Scientist: The target is the molybdopterin synthase sulfur carrier subunit from Actinomycetes: MAASVTVRYFAGARAAAGVETETRDAGTLDELVGQIVETHGERLEKVLTACSFLVDGTQTRDRSLALAPGAVVDVLPPFAGG

The starting nanobody, numbered sequentially rather than by an antibody scheme, is: QVQLQESGGGLVQAGGSLRLSCAASGITSSNNIMAWYRQTPGKQRERIAIITSYGRTNYVDSVKGRFTISRDDAKNTMYLQMNSLIPEDTAVYYCNLLDDSGGLLYEFWGRGTQVTVSS

Co-folded model of the target and the binder:
Amino acid sequence: MAASVTVRYFAGARAAAGVETETRDAGTLDELVGQIVETHGERLEKVLTACSFLVDGTQTRDRSLALAPGAVVDVLPPFAGG
Amino acid sequence: QVQLQESGGGLVQAGGSLRLSCAASGITSSNNIMAWYRQTPGKQRERIAIITSYGRTNYVDSVKGRFTISRDDAKNTMYLQMNSLIPEDTAVYYCNLLDDSGGLLYEFWGRGTQVTVSS
């Protein structure tokens, strides 16, 4: 069963998504990524190739990671500057 | 321009406590992430605690249960309460901020504050 999670977009991801935050029903990080690409389109998809993710403050590389109800996922593009 | 200023470091005996503060100025959005890092000579800087603007926190295992990160958004200040200190906690502690400004994600560092734990 999918969990209600909050997605927060930073910088170029926020611009590509057109929103700063939103709520999604997703059971895994991979499912969440698929939903936001489908919703927000190719511009976000391109930006996401360079982004990292924090799930409740923890950076993860495992897109099969289960998302608990109420989780907050931060979408972080690469840092500007040096 | 964002500026970060750490305070509260010093010399303390093992078993003691310190509270570090990081005062931030120039933050332009509520969409930011703050963290504490520490560094010992000859080693890479290690992120030991993180706090998001939604109040979500995480800690490395070596400080979990002993250190508490918090933030006061009204004062733009982050804190690290360090309890049950051990000599292995001796390091320079740095404040870190990721701030979403002008459509770009910027990383800022404080100058660091020395914490020395004597046995």
């Amino acid at each position: 069963m999918a969990a209600s999670v909050t997605v927060r977009y930073f910088a170029g991801a926020r611009a590509a998504a057109g929103v700063e935050t939103e709520t999604r029903d997703a059971g895994t990080l991979d499912e969440l990524v698929g939903q936001i690409v489908e919703t927000h389109g190719e511009r976000l998809e391109k930006v996401l190739t360079a982004c990292s993710f924090l799930v409740d403050g923890t950076q993860t590389r495992d897109r099969s990671l289960a998302l608990a109800p109420g989780a907050v996922v931060d979408v972080l593009p690469p840092f500007a500057g040096g | 321009q964002v500026q970060l200023q750490e305070s509260g470091g010093g010399l303390v005996q093992a078993g003691g406590s310190l509270r570090l503060s990081c005062a931030a100025s120039g933050i332009t959005s509520s969409n930011n992430i703050m963290a504490w890092y520490r560094q010992t000579p000859g080693k890479q800087r290690e992120r030991i605690a993180i706090i998001t603007s939604y109040g979500r926190t995480n800690y490395v295992d070596s400080v979990k249960g002993r250190f508490t990160i918090s933030r006061d958004d009204a004062k733009n200040t982050m804190y690290l309460q360090m309890n049950s200190l051990i000599p292995e906690d001796t390091a320079v502690y740095y404040c870190n901020l990721l701030d979403d400004s002008g459509g770009l994600l910027y990383e800022f560092w404080g100058r660091g504050t020395q914490v020395t734990v004597s046995s």

How does it sit?

Colleague: All structures and binding effects here are computed, not measured. In CDR1, Asn31 hydrogen-bonds to target Arg8, and Ile33 rests on target Phe10 and Leu76. CDR2 lies across the target's strands and the loop around its Asp56. CDR3 reaches from target Phe10 and Arg14 to the tail at Phe79 and Ala80.

Scientist: What does N32E do in CDR1?

Colleague: It gives a poorer predicted binder. Asn32 only grazes target Phe10, and the variant has no reliable pose. A charge may be unwelcome beside that ring, but this is inference.

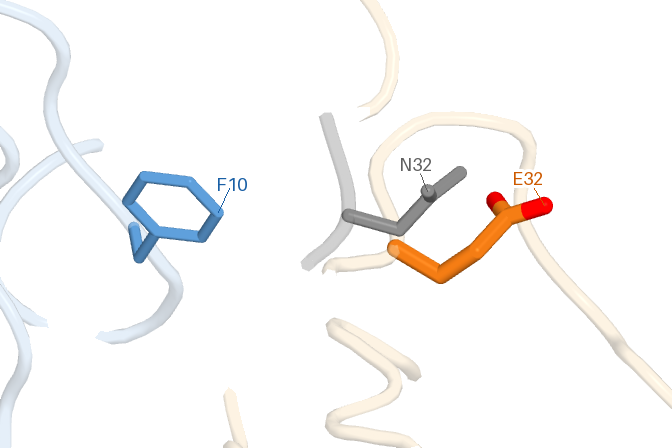
N32E near target Phe10, with the old side chain gray, the new one orange and target residues blue. The close-ups each come from a single predicted structure, whose polar contacts are dashed; the discussion ignores those that don't recur across predictions.

Scientist: And N58W+L104Y?

Colleague: A predicted loss. Binder Asn58 hydrogen-bonds to target Thr58, and Leu104 leans on target Ala80. Both replacements are bulkier, but the variant's placement is uncertain and neither can be singled out.

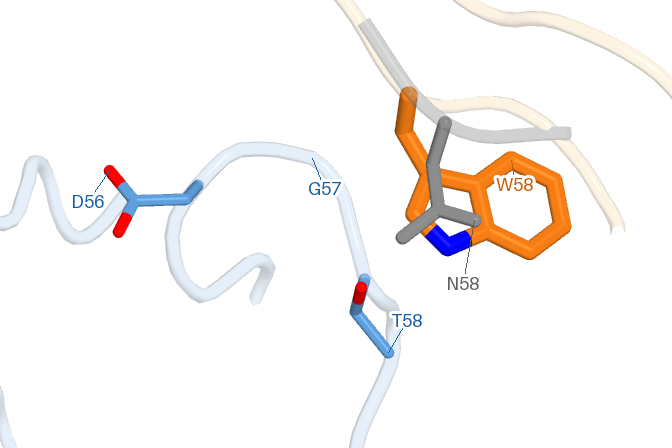
N58W with target Asp56, Gly57 and Thr58.

Scientist: How about D100L in CDR3?

Colleague: The calculation strongly disfavors it. Asp100 touches target Phe10 and Ala11, hydrogen-bonds to the Ala11 backbone and forms a salt bridge with target Arg14. Leucine's side chain can make neither polar link, which probably explains why no convincing pose emerges.

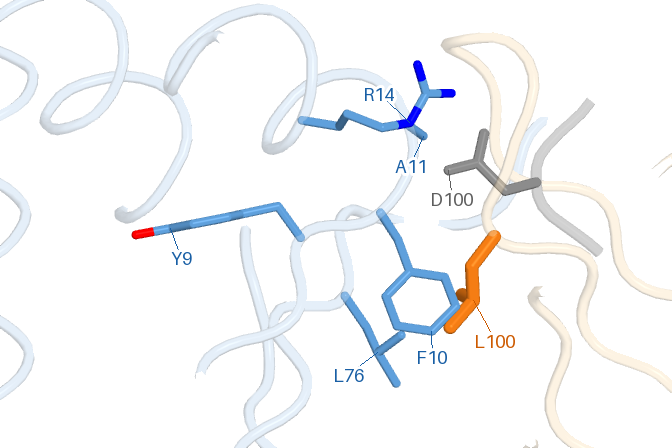
D100L laid onto the earlier design's pose, with target Phe10, Ala11 and Arg14.

Scientist: What comes of R56H+L105Y?

Colleague: A large predicted loss. Binder Arg56 pairs with target Asp56 and bonds to the target's Gly70 backbone, while Leu105 nestles against target Leu76 and Phe79. Histidine is shorter and mostly neutral, and tyrosine needs more room. Either could be responsible, and the pose is unresolved.

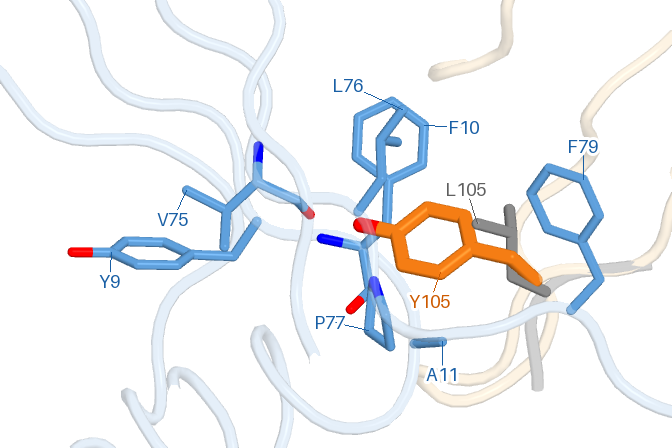
L105Y laid onto the earlier design's pose, with target Phe10, Leu76 and Phe79.

Scientist: And S30N+Y54L?

Colleague: The prediction hardly moves, so the baseline stays. Ser30 merely brushes target Arg8 and Glu20, and asparagine finds no lasting contact. Binder Tyr54 covers target Thr6, Arg8 and Val72, whereas leucine keeps only Arg8. The ring appears dispensable.

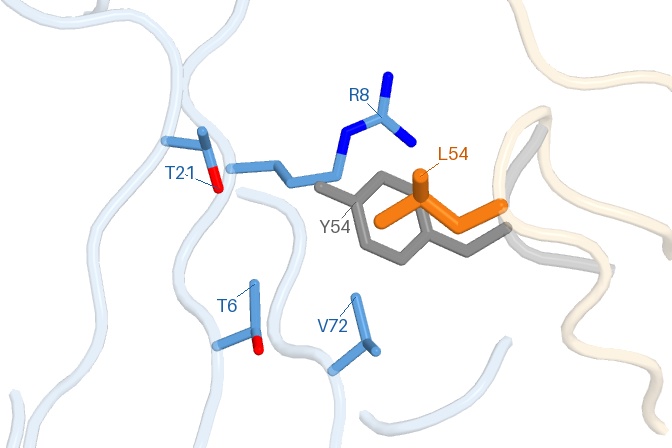
Y54L with target Thr6, Arg8 and Val72.

Scientist: What about G103R?

Colleague: The modelled interface deteriorates sharply. Gly103 makes a backbone-to-backbone hydrogen bond with target Gly12, and with arginine the nanobody cannot be placed reliably. A long, positive side chain may fit badly so near target Arg14.

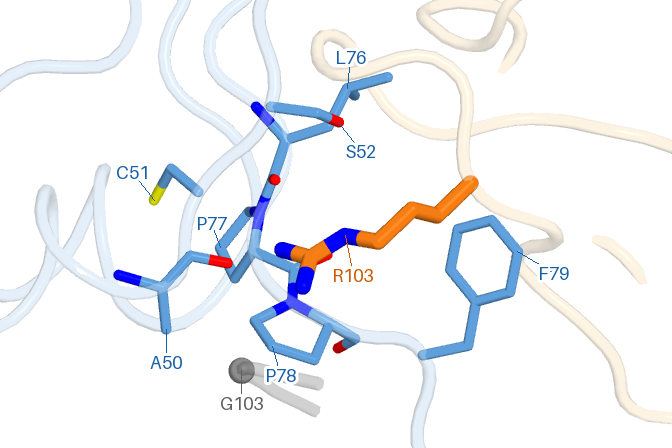
G103R laid onto the earlier design's pose, with target Leu76, Pro77, Pro78 and Phe79.

Scientist: How does D100Y fare?

Colleague: It is a much poorer predicted binder, with no dependable pose. Tyrosine can hydrogen-bond, but it is large and uncharged, so presumably it cannot replace aspartate against target Ala11 and Arg14.

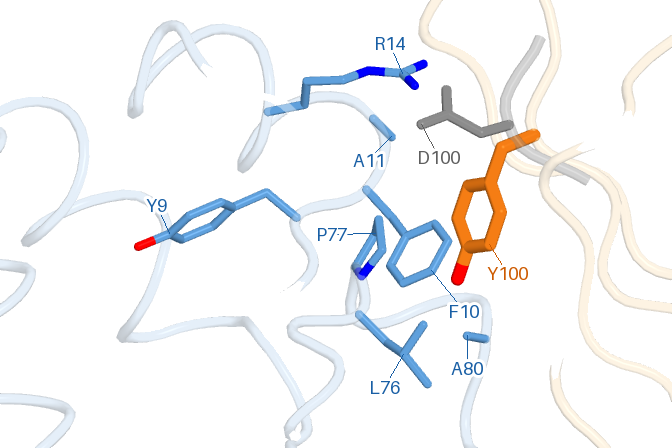
D100Y with target Phe10, Ala11 and Arg14.

Scientist: And S29N in CDR1?

Colleague: It is computed to be about neutral and is not kept. Neither side chain holds on to the target, although binder Ile33 picks up a contact with target Leu54.

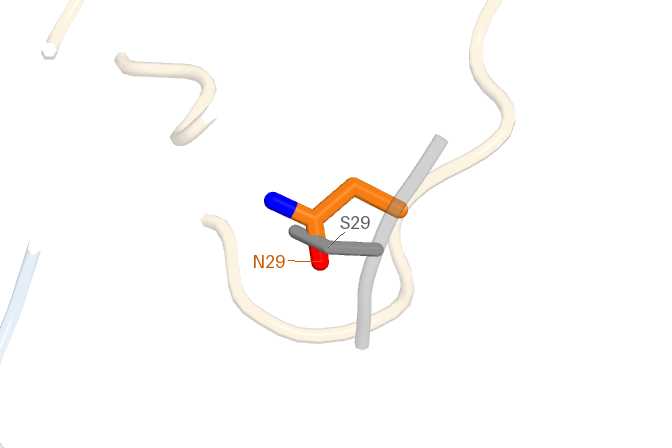
S29N, with no target residue close enough to be drawn.

Scientist: What happens with G103D?

Colleague: A predicted gain, and it becomes the baseline. The backbone bond to target Gly12 survives. Elsewhere, binder Ile33 and Ile50 gain contact with target Leu54, and binder Arg47 hydrogen-bonds to target Gln59. A short acid may suit the surroundings of target Arg14 better than arginine does, though no new salt bridge appears.

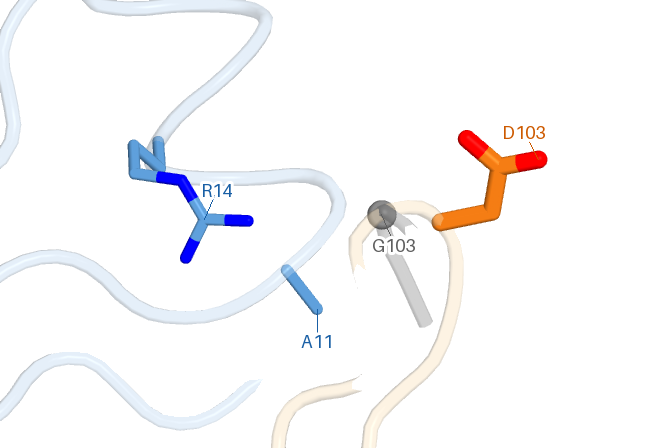
G103D with target Ala11 and Arg14.

Scientist: On that baseline, what does Y54L+L104K do?

Colleague: The modelled interface improves, and both mutations carry forward. Binder Leu54 still meets target Arg8 and Val72 but gives up the hydrogen bond that tyrosine makes to target Asp74 in this baseline. Lys104, like the leucine, only skims target Ala11 and Ala80, and Asp103 loses its bond to target Gly12. These contacts don't explain the gain.

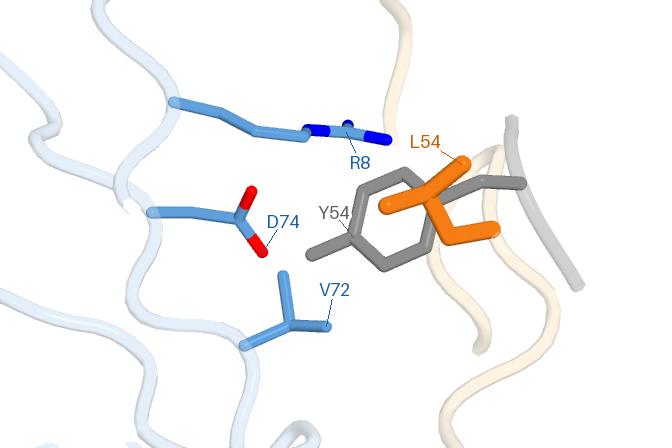
Y54L with target Arg8, Val72 and Asp74.

Scientist: And I33G?

Colleague: That is computed to be highly unfavorable. Ile33 sits against the hydrophobic patch of target Phe10, Leu54 and Leu76. Glycine leaves no side chain to cover it and may loosen CDR1, which could be why the pose becomes uncertain.

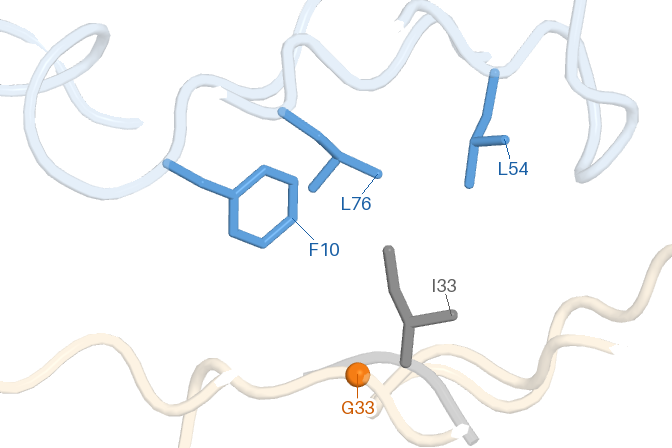
I33G with target Phe10, Leu54 and Leu76.

Scientist: What about D99L+E107Q in CDR3?

Colleague: The calculation disfavors the pair. Position 99 has no stable target contact either way. Gln107 stays on target Phe79 but loses the backbone bonds Glu107 makes to target Ala80 and Gly82, and binder Tyr106 and Phe108 let go of Gly82. Asp103 regains target Gly12 and Lys104 settles on Ala80, apparently too little to offset a looser tail.

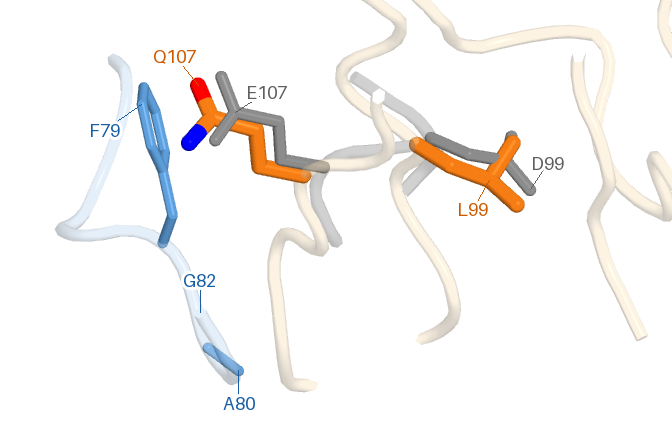
E107Q and D99L with target Phe79, Ala80 and Gly82.

Scientist: And D103T+K104N?

Colleague: Predicted binding is essentially unchanged, and the baseline stands. Thr103 grazes target Ala11 and Gly12 as aspartate does, while Asn104 brushes only Ala11. Removing both charges together seems to matter little.

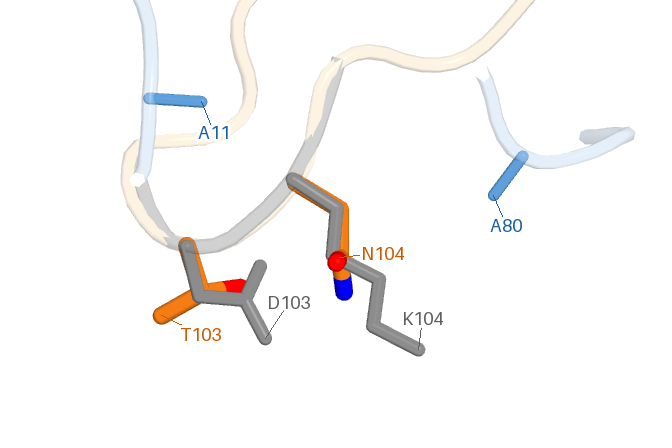
D103T and K104N with target Ala11 and Ala80.

Scientist: How does M34W+E107Q turn out?

Colleague: It is a better predicted binder and the new baseline. Position 34 in CDR1 has no consistent target contact before or after. This time Gln107 keeps target Phe79 and both backbone bonds, to Ala80 and Gly82, while Lys104 gains contact with Ala80. Tryptophan might act through the nanobody's own packing, but neither mutation is isolated. Glutamine can evidently hold the tail, which casts some suspicion on D99L in the earlier pair.

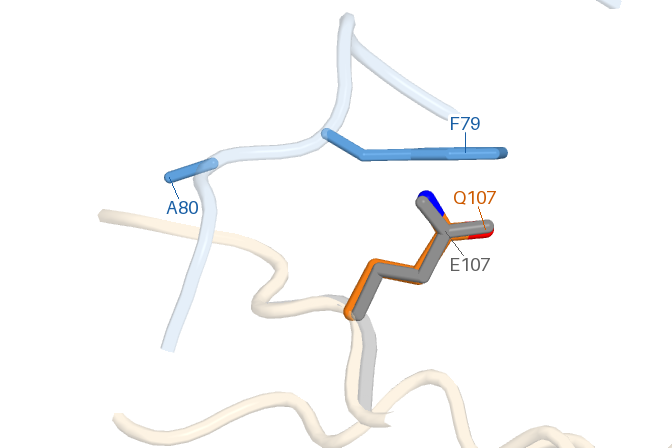
E107Q with target Phe79 and Ala80.

Scientist: What does D100T do?

Colleague: It brings a large predicted loss. Threonine keeps target Phe10 but loses the Ala11 contacts and the Arg14 salt bridge. Binder Asn31 also comes away from target Arg8, Tyr9 and Phe10, although Leu105 adds contacts with target Ala11 and Pro77. Being small and polar seems insufficient here.

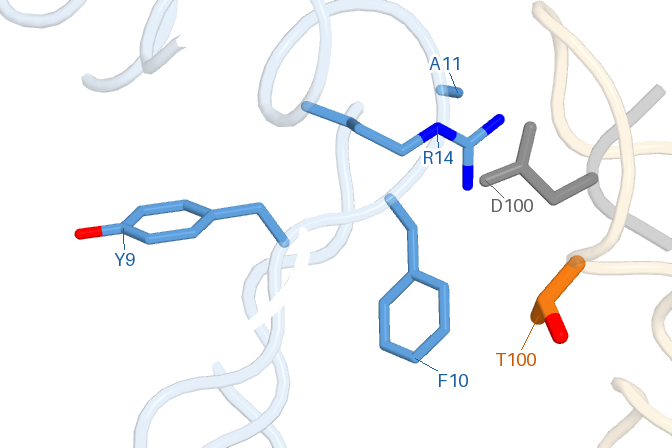
D100T with target Tyr9, Phe10, Ala11 and Arg14.

Scientist: And L54F+D100N?

Colleague: The modelled interface deteriorates badly. Binder Phe54 adds target Thr6 to Arg8 and Val72. Asn100 retains Phe10 and the Ala11 backbone bond, but not the salt bridge. Binder Asn31 trades its bond to target Tyr9 for one to Glu20, while Leu105 and Tyr106 each lose a contact. L54F is not isolated, but given the other substitutions at 100, the missing charge is the likelier cause.

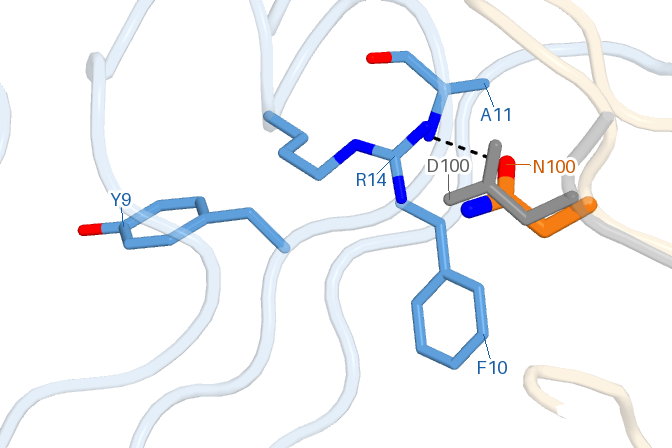
D100N with target Phe10, Ala11 and Arg14.

Scientist: Which design comes out best overall?

Colleague: The one carrying M34W+Y54L+G103D+L104K+E107Q. It is a far better predicted binder than the start, with moderate confidence in its interface: QVQLQESGGGLVQAGGSLRLSCAASGITSSNNIWAWYRQTPGKQRERIAIITSLGRTNYVDSVKGRFTISRDDAKNTMYLQMNSLIPEDTAVYYCNLLDDSGDKLYQFWGRGTQVTVSS

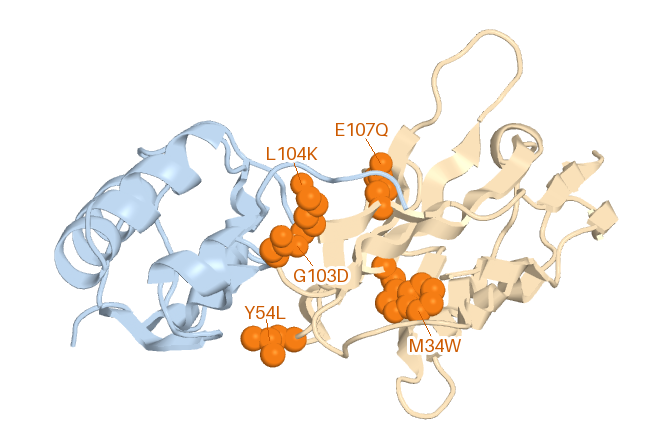
The whole final complex, with the target pale blue, the binder pale orange and side chains that differ from the start as orange spheres.

Scientist: So what does this target want from a binder?

Colleague: The predictions favor aspartate at binder position 100, bridging to target Arg14 and bonding to the Ala11 backbone. They also favor hydrophobic cover for target Phe10, Leu76 and Phe79, supplied by Ile33, Leu98 and Leu105, and backbone pairing of binder positions 105 and 107 with the target's tail.

Polar contacts surround this core in the model: binder Asn31 and Ser53 with target Arg8, binder Arg56 with target Asp56, and binder Asn58 with target Thr58. Their individual importance is untested. Binder position 54 accepts leucine or tyrosine, 103 suits a small residue such as aspartate, and 29, 30 and 104 appear fairly tolerant.

The calculation disfavors removing the charge at 100, stripping the side chain from 33, and placing arginine at 103 or glutamate at 32. Large aromatics at 58, 104 and 105 are suspect too, though they appear only in paired mutations.